Interviewer: The target is a bacterial DUF3850 domain-containing protein: MNHELKIWPQYFARVKDGTKTFEIRNNDRGFQMGDTVLLKEYVPTQVGEPGHYTGEYLARKVGYVYRAEGNSVVFSLMPLDWRVNE

The starting binder is an antibody Fv: VH: QVQLVQSGAEVKKPGSSVKVSCKASGGSFSRYAISWVRQAPGQGLEWMGGIFPIFDTINYAQKFQGRVTITADESTSTAYMELSSLRSEDTAVYYCARKGPGNDDDEDYVVEGFSIWGQGTTVTVSS VL: QSALTQPASVSASPGQSITISCTGTSSDFDEDYDLSWYQQHPGKAPKLLIFDANQRPSGVSHRFSGSKSGNTASLTISGLQAEDEADYYCASGGLTVPTVFGTGTKVTVL

The predicted pose of the binder on its target:
């Protein structure tokens, strides 16, 4: 399954350089190991400036998934060529 | 200026297949998501599927799963949609449309809208 | 997959304002998906009017405005003109996820 998520520039940069290897979301949309996530760099709305996409993207595989109470979820980000049974 | 130019109209018999092309010009091809949208006479718009070439990602509407194949040829900047096992209800205009970064010179464009559409390809399925 | 719900038709006199609703599920209106609006005149390809719920592309009249609240999006056409007579569609989706179009609304200028 494919997922798409907005991600703020400061977090996008850390996923890009490999220091941020996970995502935390308050809306578990059924993320499963092996799914694909497209992370879309998005500047949030600020005073006098509407939110917008920068046009930069990162694609990752969903690895380990932790489901907390409510609808909160944490999952690891694996390289796009990662395979579940390897 | 980016344009999407589609192949010409087709008349097909039930049970056959059709392959429609969509050639992009005036811009980068692989960084844009291309979708196929059809419209039967007097009906609304219906998304069939799409491809995002740089990430080699393809998705199909559940209704067309198993009958539609979407491909892209980056060397010719051309996307293709093939619909098999044609029926009379597949008579429609088929559009390709692009999502992706906006115009290279326009910072106001956002990735998520179909800002560029092909001219449409009429496919008529009749015996 | 269900289309987003729109009224079948809306009509008003020149100079009036109209609002077209677009309703779906919470998953259709996920904050990570784009909500867009399209205008289509007979025999022509659709034209993007609104993206990201309320943004206008360059060249689209300020008479068109969009909003989204909960599971409902709205397109407002102010100062209605004869050329606004067309079909209007909302859509929700993304780059690699399915797009869902609305059922479409025919706007008639009286």
């Amino acid at each position: 399954m494919n997922h798409e998520l907005k991600i703020w520039p400061q977090y996008f940069a850390r996923v890009k350089d490999g220091t941020k290897t996970f995502e935390i979301r308050n809306n578990d949309r059924g993320f499963q190991m092996g799914d694909t996530v497209l992370l879309k760099e998005y500047v949030p709305t600020q005073v006098g400036e509407p939110g917008h996409y920068t046009g930069e993207y990162l694609a990752r595989k969903v690895g380990y998934v932790y489901r907390a109470e409510g609808n909160s979820v944490v999952f690891s980000l694996m390289p796009l060529d990662w395979r579940v049974n390897e | 200026q980016v344009q999407l130019v589609q192949s010409g109209a087709e008349v097909k018999k039930p049970g056959s297949s059709v392959k429609v092309s969509c050639k992009a010009s005036g811009g980068s091809f692989s960084r844009y998501a291309i979708s196929w949208v059809r419209q039967a006479p007097g009906q609304g718009l219906e998304w069939m599927g799409g491809i995002f070439p740089i990430f080699d990602t393809i998705n199909y509407a559940q209704k067309f799963q198993g009958r539609v194949t979407i491909t892209a040829d980056e060397s010719t900047s051309t996307a293709y949609m093939e619909l098999s096992s044609l029926r009379s209800e597949d008579t429609a205009v088929y559009y390709c449309a692009r999502k992706g970064p906006g115009n290279d010179d326009d910072e106001d464009y956002v990735v998520e809208g179909f800002s560029i559409w092909g001219q449409g390809t009429t496919v008529t399925v009749s015996s | 997959q269900s289309a987003l719900t729109q009224p079948a038709s809306v009509s008003a006199s020149p100079g009036q304002s109209i609002t077209i609703s677009c309703t779906g599920t919470s998953s259709d209106f996920d904050e990570d998906y784009d909500l867009s609006w399209y205008q289509q005149h007979p025999g022509k390809a659709p034209k993007l009017l609104i993206f990201d719920a309320n943004q206008r592309p360059s060249g689209v009249s300020h008479r068109f405005s969009g909003s989204k609240s909960g599971n409902t999006a709205s397109l407002t056409i102010s100062g209605l003109q004869a050329e606004d007579e067309a079909d209007y569609y909302c859509a929700s989706g993304g780059l690699t996820v399915p797009t869902v179009f609305g059922t479409g609304t025919k706007v008639t200028v009286l």

Where do they meet?

Designer: On target strands carrying Asn2 to Lys6, Leu38, Lys40, Tyr57 and Ala59, and on loops carrying Arg29 and Pro50 to Gly55. H: and L: mark the antibody's heavy and light chains, each numbered sequentially; unprefixed residues are the target's. All structures and outcomes here are predictions, untested by experiment.

Interviewer: What does H:N59L+L:Y33T do?

Designer: H:Asn59 grazes Asn2, and L:Tyr33 grazes Arg29. The variant ranks lower than the start and has no reliable pose. Such faint contacts don't explain why.

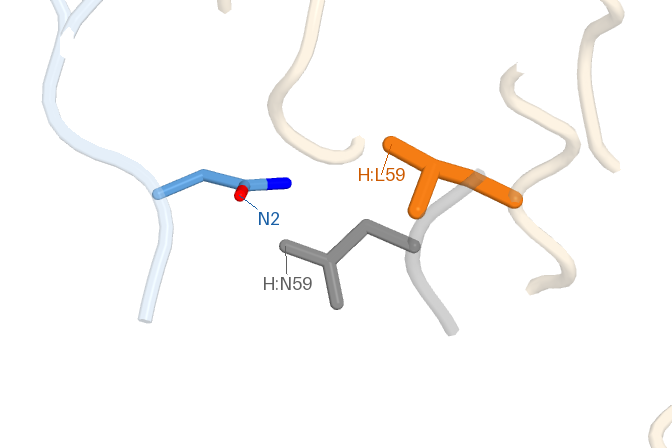
H:N59L beside Asn2, with the old side chain gray, the new one orange and target residues blue. Dashes in these pictures mark polar contacts in a single prediction; only those that persist from model to model count as bonds in the text.

Interviewer: And H:R31Y?

Designer: H:Arg31, in CDR-H1, lightly brushes Gly55 and Glu56. Tyrosine is expected to hurt, and the binding mode becomes uncertain. Losing a positive charge near Glu56 may matter.

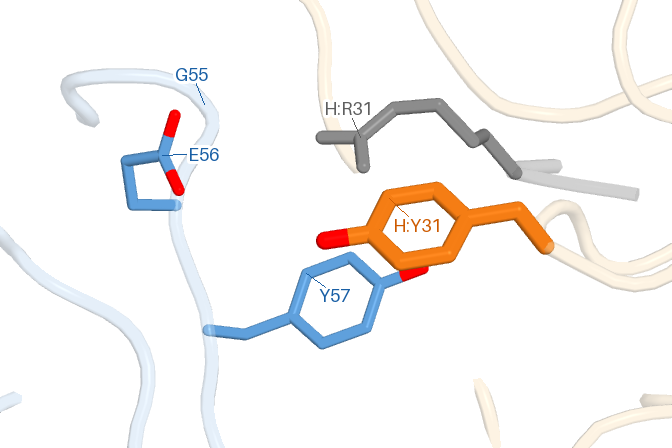
H:R31Y with Gly55, Glu56 and Tyr57.

Interviewer: What about H:E112Y, in CDR-H3?

Designer: H:Glu112 lies against Lys40 and Tyr53 and forms a salt bridge with Lys40, but sits near the negative Glu4. This variant ranks higher and becomes the best design so far. Tyrosine keeps the packing, while H:Arg31 gains contact with Tyr57 and L:Asp52 with Tyr53. Relieving the repulsion probably outweighs losing the salt bridge.

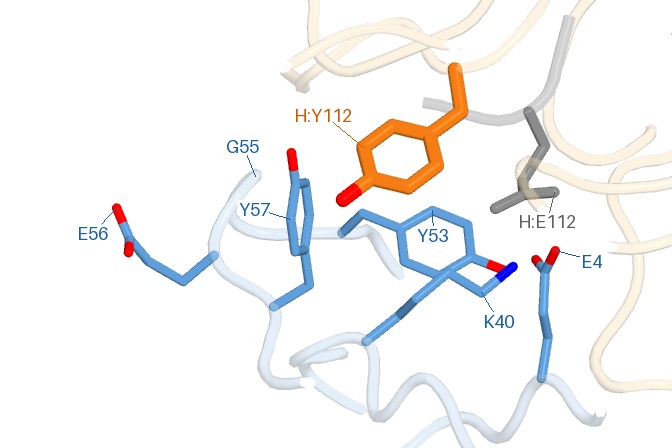
H:E112Y with Glu4, Lys40, Tyr53 and Tyr57.

Interviewer: Building on that, L:V97T?

Designer: L:Val97, in CDR-L3, rests on Glu4 and makes a backbone hydrogen bond to it. The variant ranks far lower, with no dependable placement. Threonine has nearly valine's shape, so the trouble may be a hydroxyl where a methyl packed.

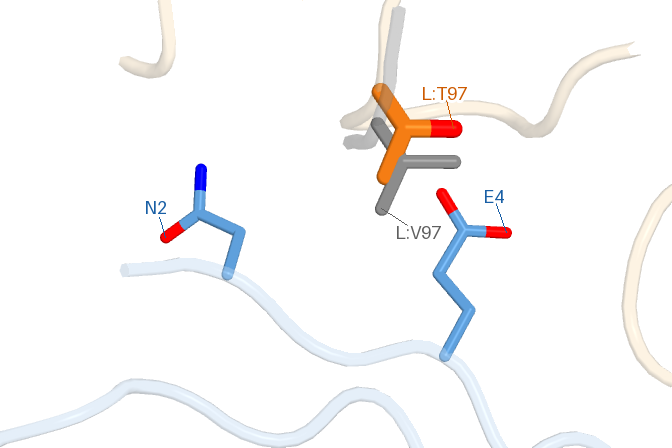
L:V97T with Asn2 and Glu4.

Interviewer: How about L:L95G?

Designer: L:Leu95 also bonds to Glu4 through its backbone, and leans on Leu38. Glycine is expected to hurt badly, leaving the pose unresolved. It removes a hydrophobic contact and probably loosens the loop.

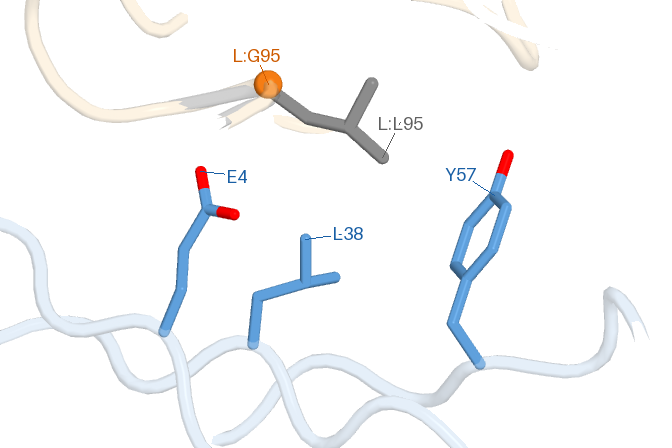
L:L95G with Glu4, Leu38 and Tyr57.

Interviewer: And L:D52Y, in CDR-L2?

Designer: L:Asp52 sits against Tyr53. The variant ranks much lower and lacks a trustworthy pose. The ring may be too bulky, or the negative charge may be needed.

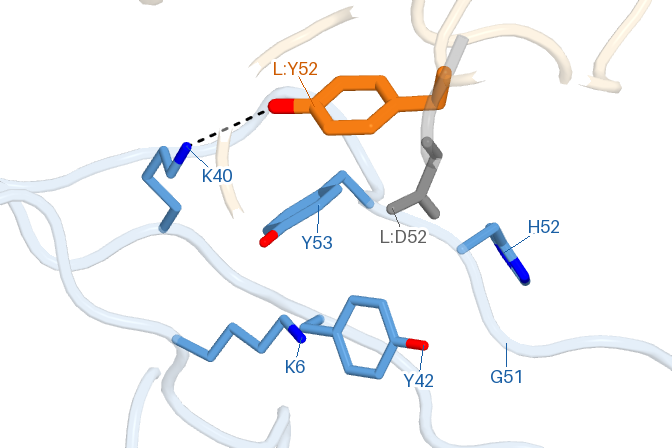
L:D52Y with Lys6, Lys40, Tyr42 and Tyr53.

Interviewer: What happens with L:T96I?

Designer: L:Thr96 contacts Asn2 and Glu4, with backbone hydrogen bonds to both and a side-chain bond to Glu4. Isoleucine is expected to help and is carried forward. It gives up the side-chain bond, keeps the backbone ones and reaches Leu38. That added hydrophobic packing is the likely gain.

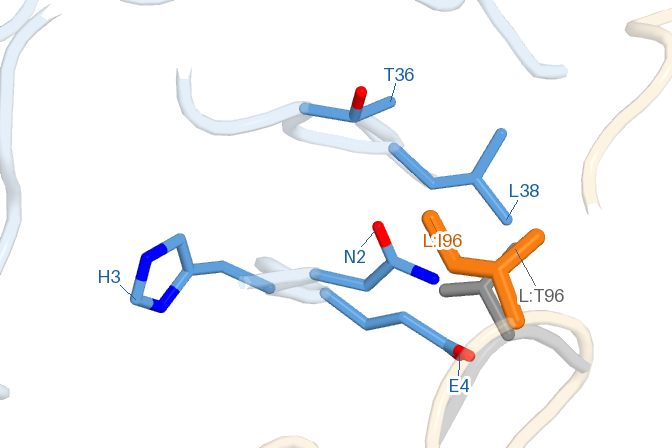
L:T96I with Asn2, Glu4 and Leu38.

Interviewer: Then H:T57Q+L:G94S?

Designer: H:Thr57 only skims Asn2, and L:Gly94 skims Glu4. Together the mutations rank far lower, and no pose is convincing. Serine might distort CDR-L3, but the effects can't be separated.

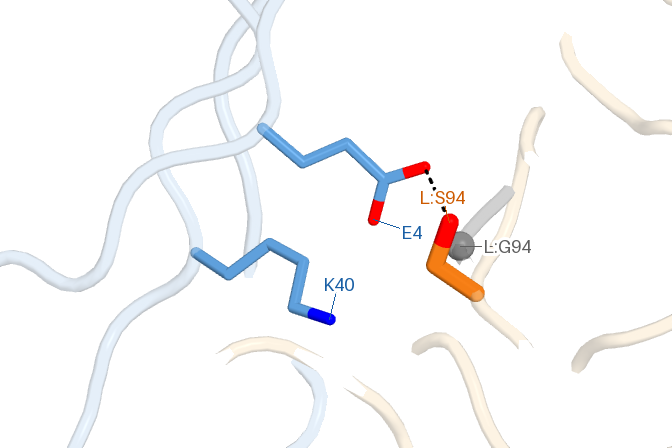
L:G94S with Glu4 and Lys40.

Interviewer: What of L:Y33L+L:Q55R?

Designer: Neither old residue has a consistent target contact in the best design so far. The pair ranks higher, and both stay. L:Arg55 lies along Pro50 and hydrogen-bonds to the Gly51 backbone, L:Leu33 grazes Glu4, and L:Asp52 loses its packing on Tyr53. Arginine's reach plausibly helps, though neither mutation is tried alone.

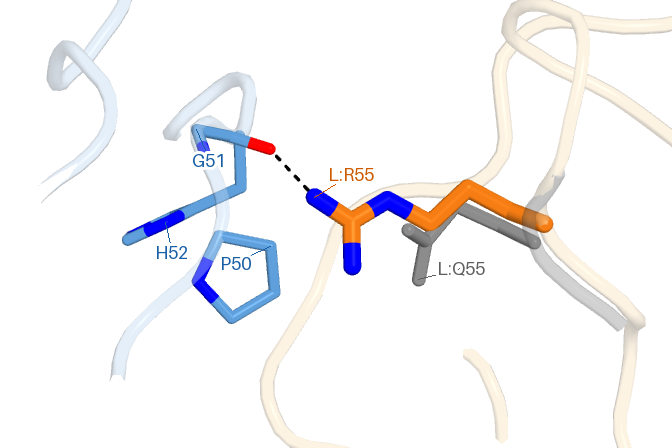
L:Q55R with Pro50, Gly51 and His52.

Interviewer: And H:R31L+L:V97L?

Designer: H:Arg31 now hydrogen-bonds to the Gly55 backbone, and both packs against and backbone-bonds to Tyr57. L:Val97 covers Asn2, His3 and Glu4, keeping its backbone bond. This variant is expected to hurt severely, and its placement is unclear. Leucine cannot make arginine's side-chain bond and may fit valine's space poorly; either could be responsible.

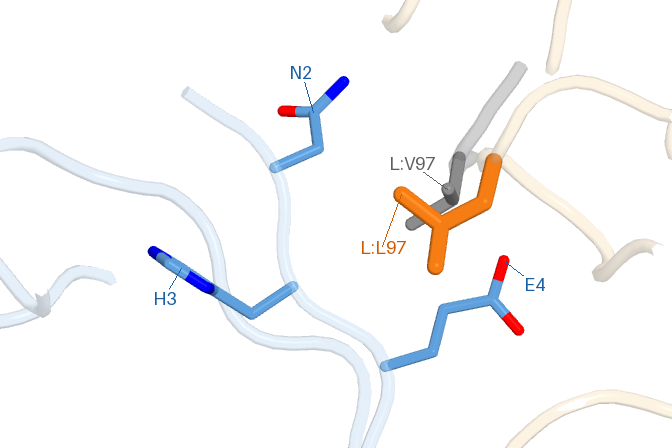
L:V97L with Asn2, His3 and Glu4.

Interviewer: What does L:G94Y do?

Designer: L:Gly94 still just brushes Glu4. Tyrosine ranks far lower, without a credible pose. As with the serine variant, the loop may lack room for a side chain or need glycine's backbone freedom.

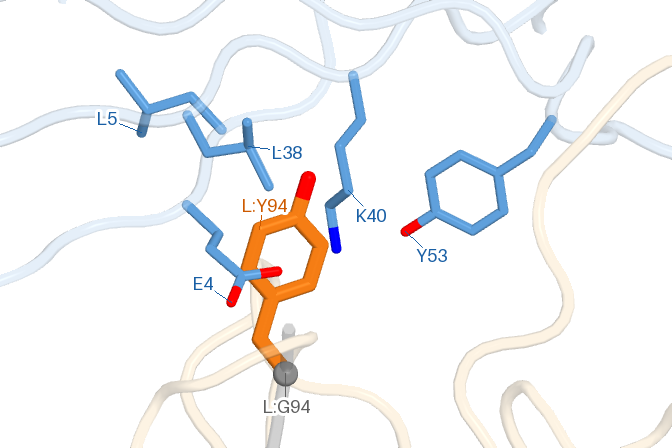
L:G94Y laid onto the earlier design's pose, with Glu4, Leu5, Leu38, Lys40 and Tyr53.

Interviewer: And L:D52E?

Designer: L:Asp52 now makes only glancing contact with Tyr42, Gly51 and Tyr53. The ranking is essentially unchanged, so aspartate stays. Glutamate reaches Tyr53 to no evident benefit. Given the tyrosine result, the position seems to suit a modestly sized acid.

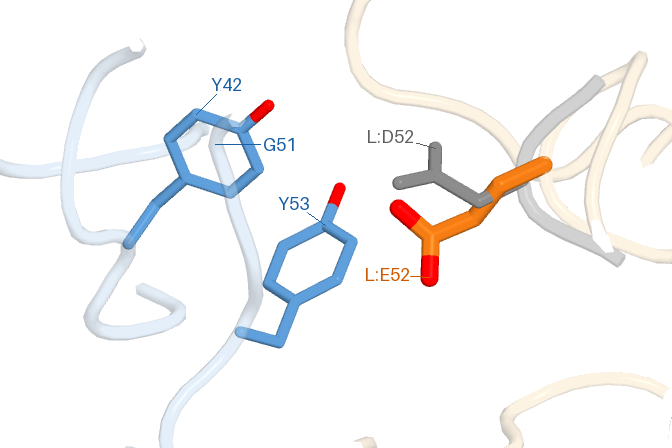
L:D52E with Tyr42, Gly51 and Tyr53.

Interviewer: How does H:P101I+L:I96V fare?

Designer: H:Pro101 rests on Gly55 and Tyr57, and L:Ile96 on Asn2, Glu4 and Leu38. The variant ranks lower. Both replacements keep those partners; H:Tyr112 gains hydrogen bonds to Glu4 and Lys40, while H:Val110 loses contact with Thr54. The contacts give no clear explanation, though proline's rigidity or isoleucine's extra carbon may be missed.

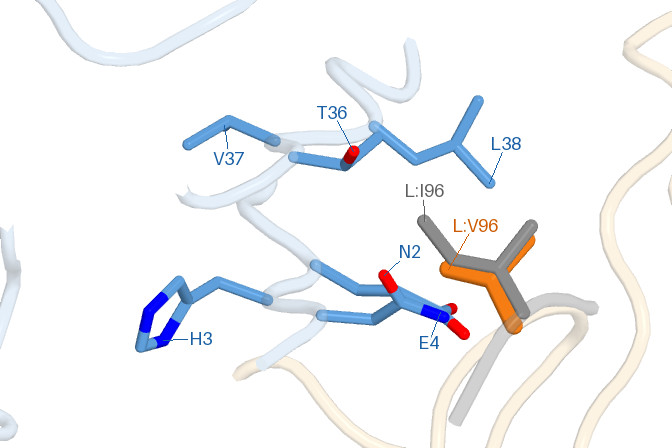
L:I96V with Asn2, Glu4 and Leu38.

Interviewer: What about L:D30N+L:D32F, in CDR-L1?

Designer: Both aspartates form salt bridges with Arg29. L:Asp32 also touches Leu5, hydrogen-bonds to the Lys6 backbone and bonds to Lys40 through its own backbone. The pair is expected to hurt greatly. L:Asn30 hardly reaches Arg29. L:Phe32 packs against Glu4, Leu5, Lys6 and Arg29 and keeps the Lys40 bond, but the salt bridges and the Lys6 bond are gone. Packing apparently can't replace them.

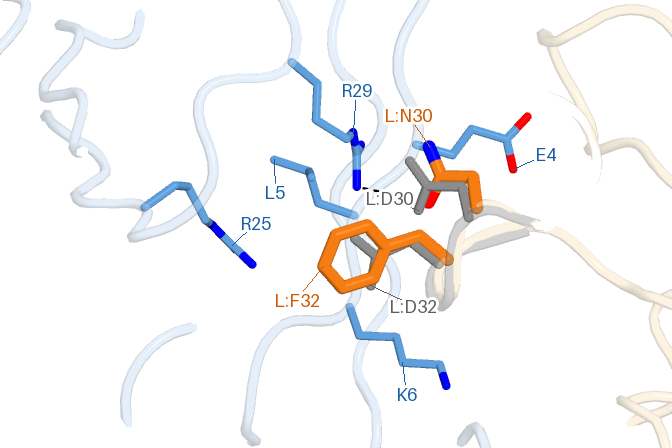
L:D30N+L:D32F with Glu4, Leu5, Lys6, Arg25 and Arg29.

Interviewer: And H:I54D+H:F55L, in CDR-H2?

Designer: H:Ile54 grazes Tyr57, while H:Phe55 spreads over Leu38, Tyr57, Ala59 and Leu80. The variant ranks higher and is kept. H:Asp54 packs against Tyr57 and hydrogen-bonds to it, H:Leu55 retains only Ala59, and H:Asn59 loses a bond to Asn2. The new Tyr57 bond may offset the reduced packing, but neither mutation can take sole credit.

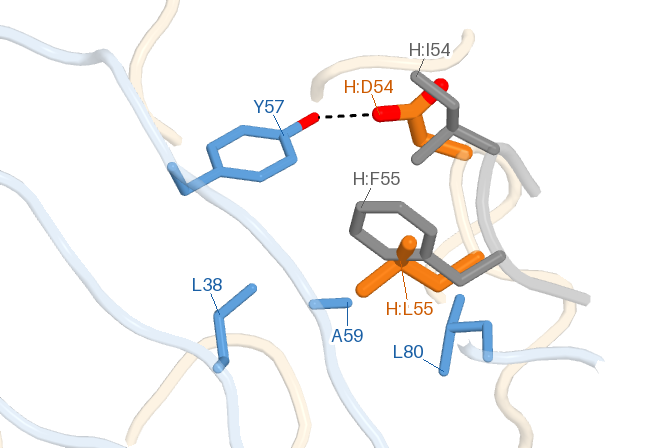
H:I54D+H:F55L with Leu38, Tyr57, Ala59 and Leu80.

Interviewer: Which design is best overall?

Designer: That one, carrying H:I54D+H:F55L+H:E112Y+L:Y33L+L:Q55R+L:T96I. It ranks far higher than the start, with a confidently predicted interface: VH: QVQLVQSGAEVKKPGSSVKVSCKASGGSFSRYAISWVRQAPGQGLEWMGGIFPDLDTINYAQKFQGRVTITADESTSTAYMELSSLRSEDTAVYYCARKGPGNDDDEDYVVYGFSIWGQGTTVTVSS VL: QSALTQPASVSASPGQSITISCTGTSSDFDEDLDLSWYQQHPGKAPKLLIFDANRRPSGVSHRFSGSKSGNTASLTISGLQAEDEADYYCASGGLIVPTVFGTGTKVTVL

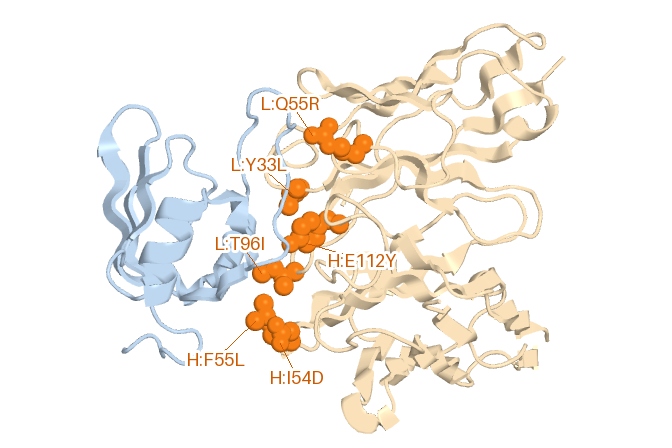
The whole final complex, target pale blue and binder pale orange, with side chains that differ from the start as orange spheres.

Interviewer: So what does this target want from a binder?

Designer: The predictions favor a CDR-L3 that holds the Asn2 to Glu4 strand through backbone hydrogen bonds, with hydrophobic L:Leu95, L:Ile96 and L:Val97, and glycine at L:94. They favor acids at L:30 and L:32 facing Arg29, a modest acid at L:52, and neutral, aromatic H:Tyr112 against Lys40 and Tyr53.

Around Gly55 and Tyr57, they favor keeping H:Arg31 and probably H:Pro101. Hydrogen bonds from H:Asp54 to Tyr57 and from L:Arg55 to Gly51 also look useful, though each arrives with another mutation.

They argue against an acid at H:112 near Glu4, tyrosine at H:31, L:52 or L:94, stripping the side chain from L:95, a polar group at L:97, and neutralizing both acids that face Arg29.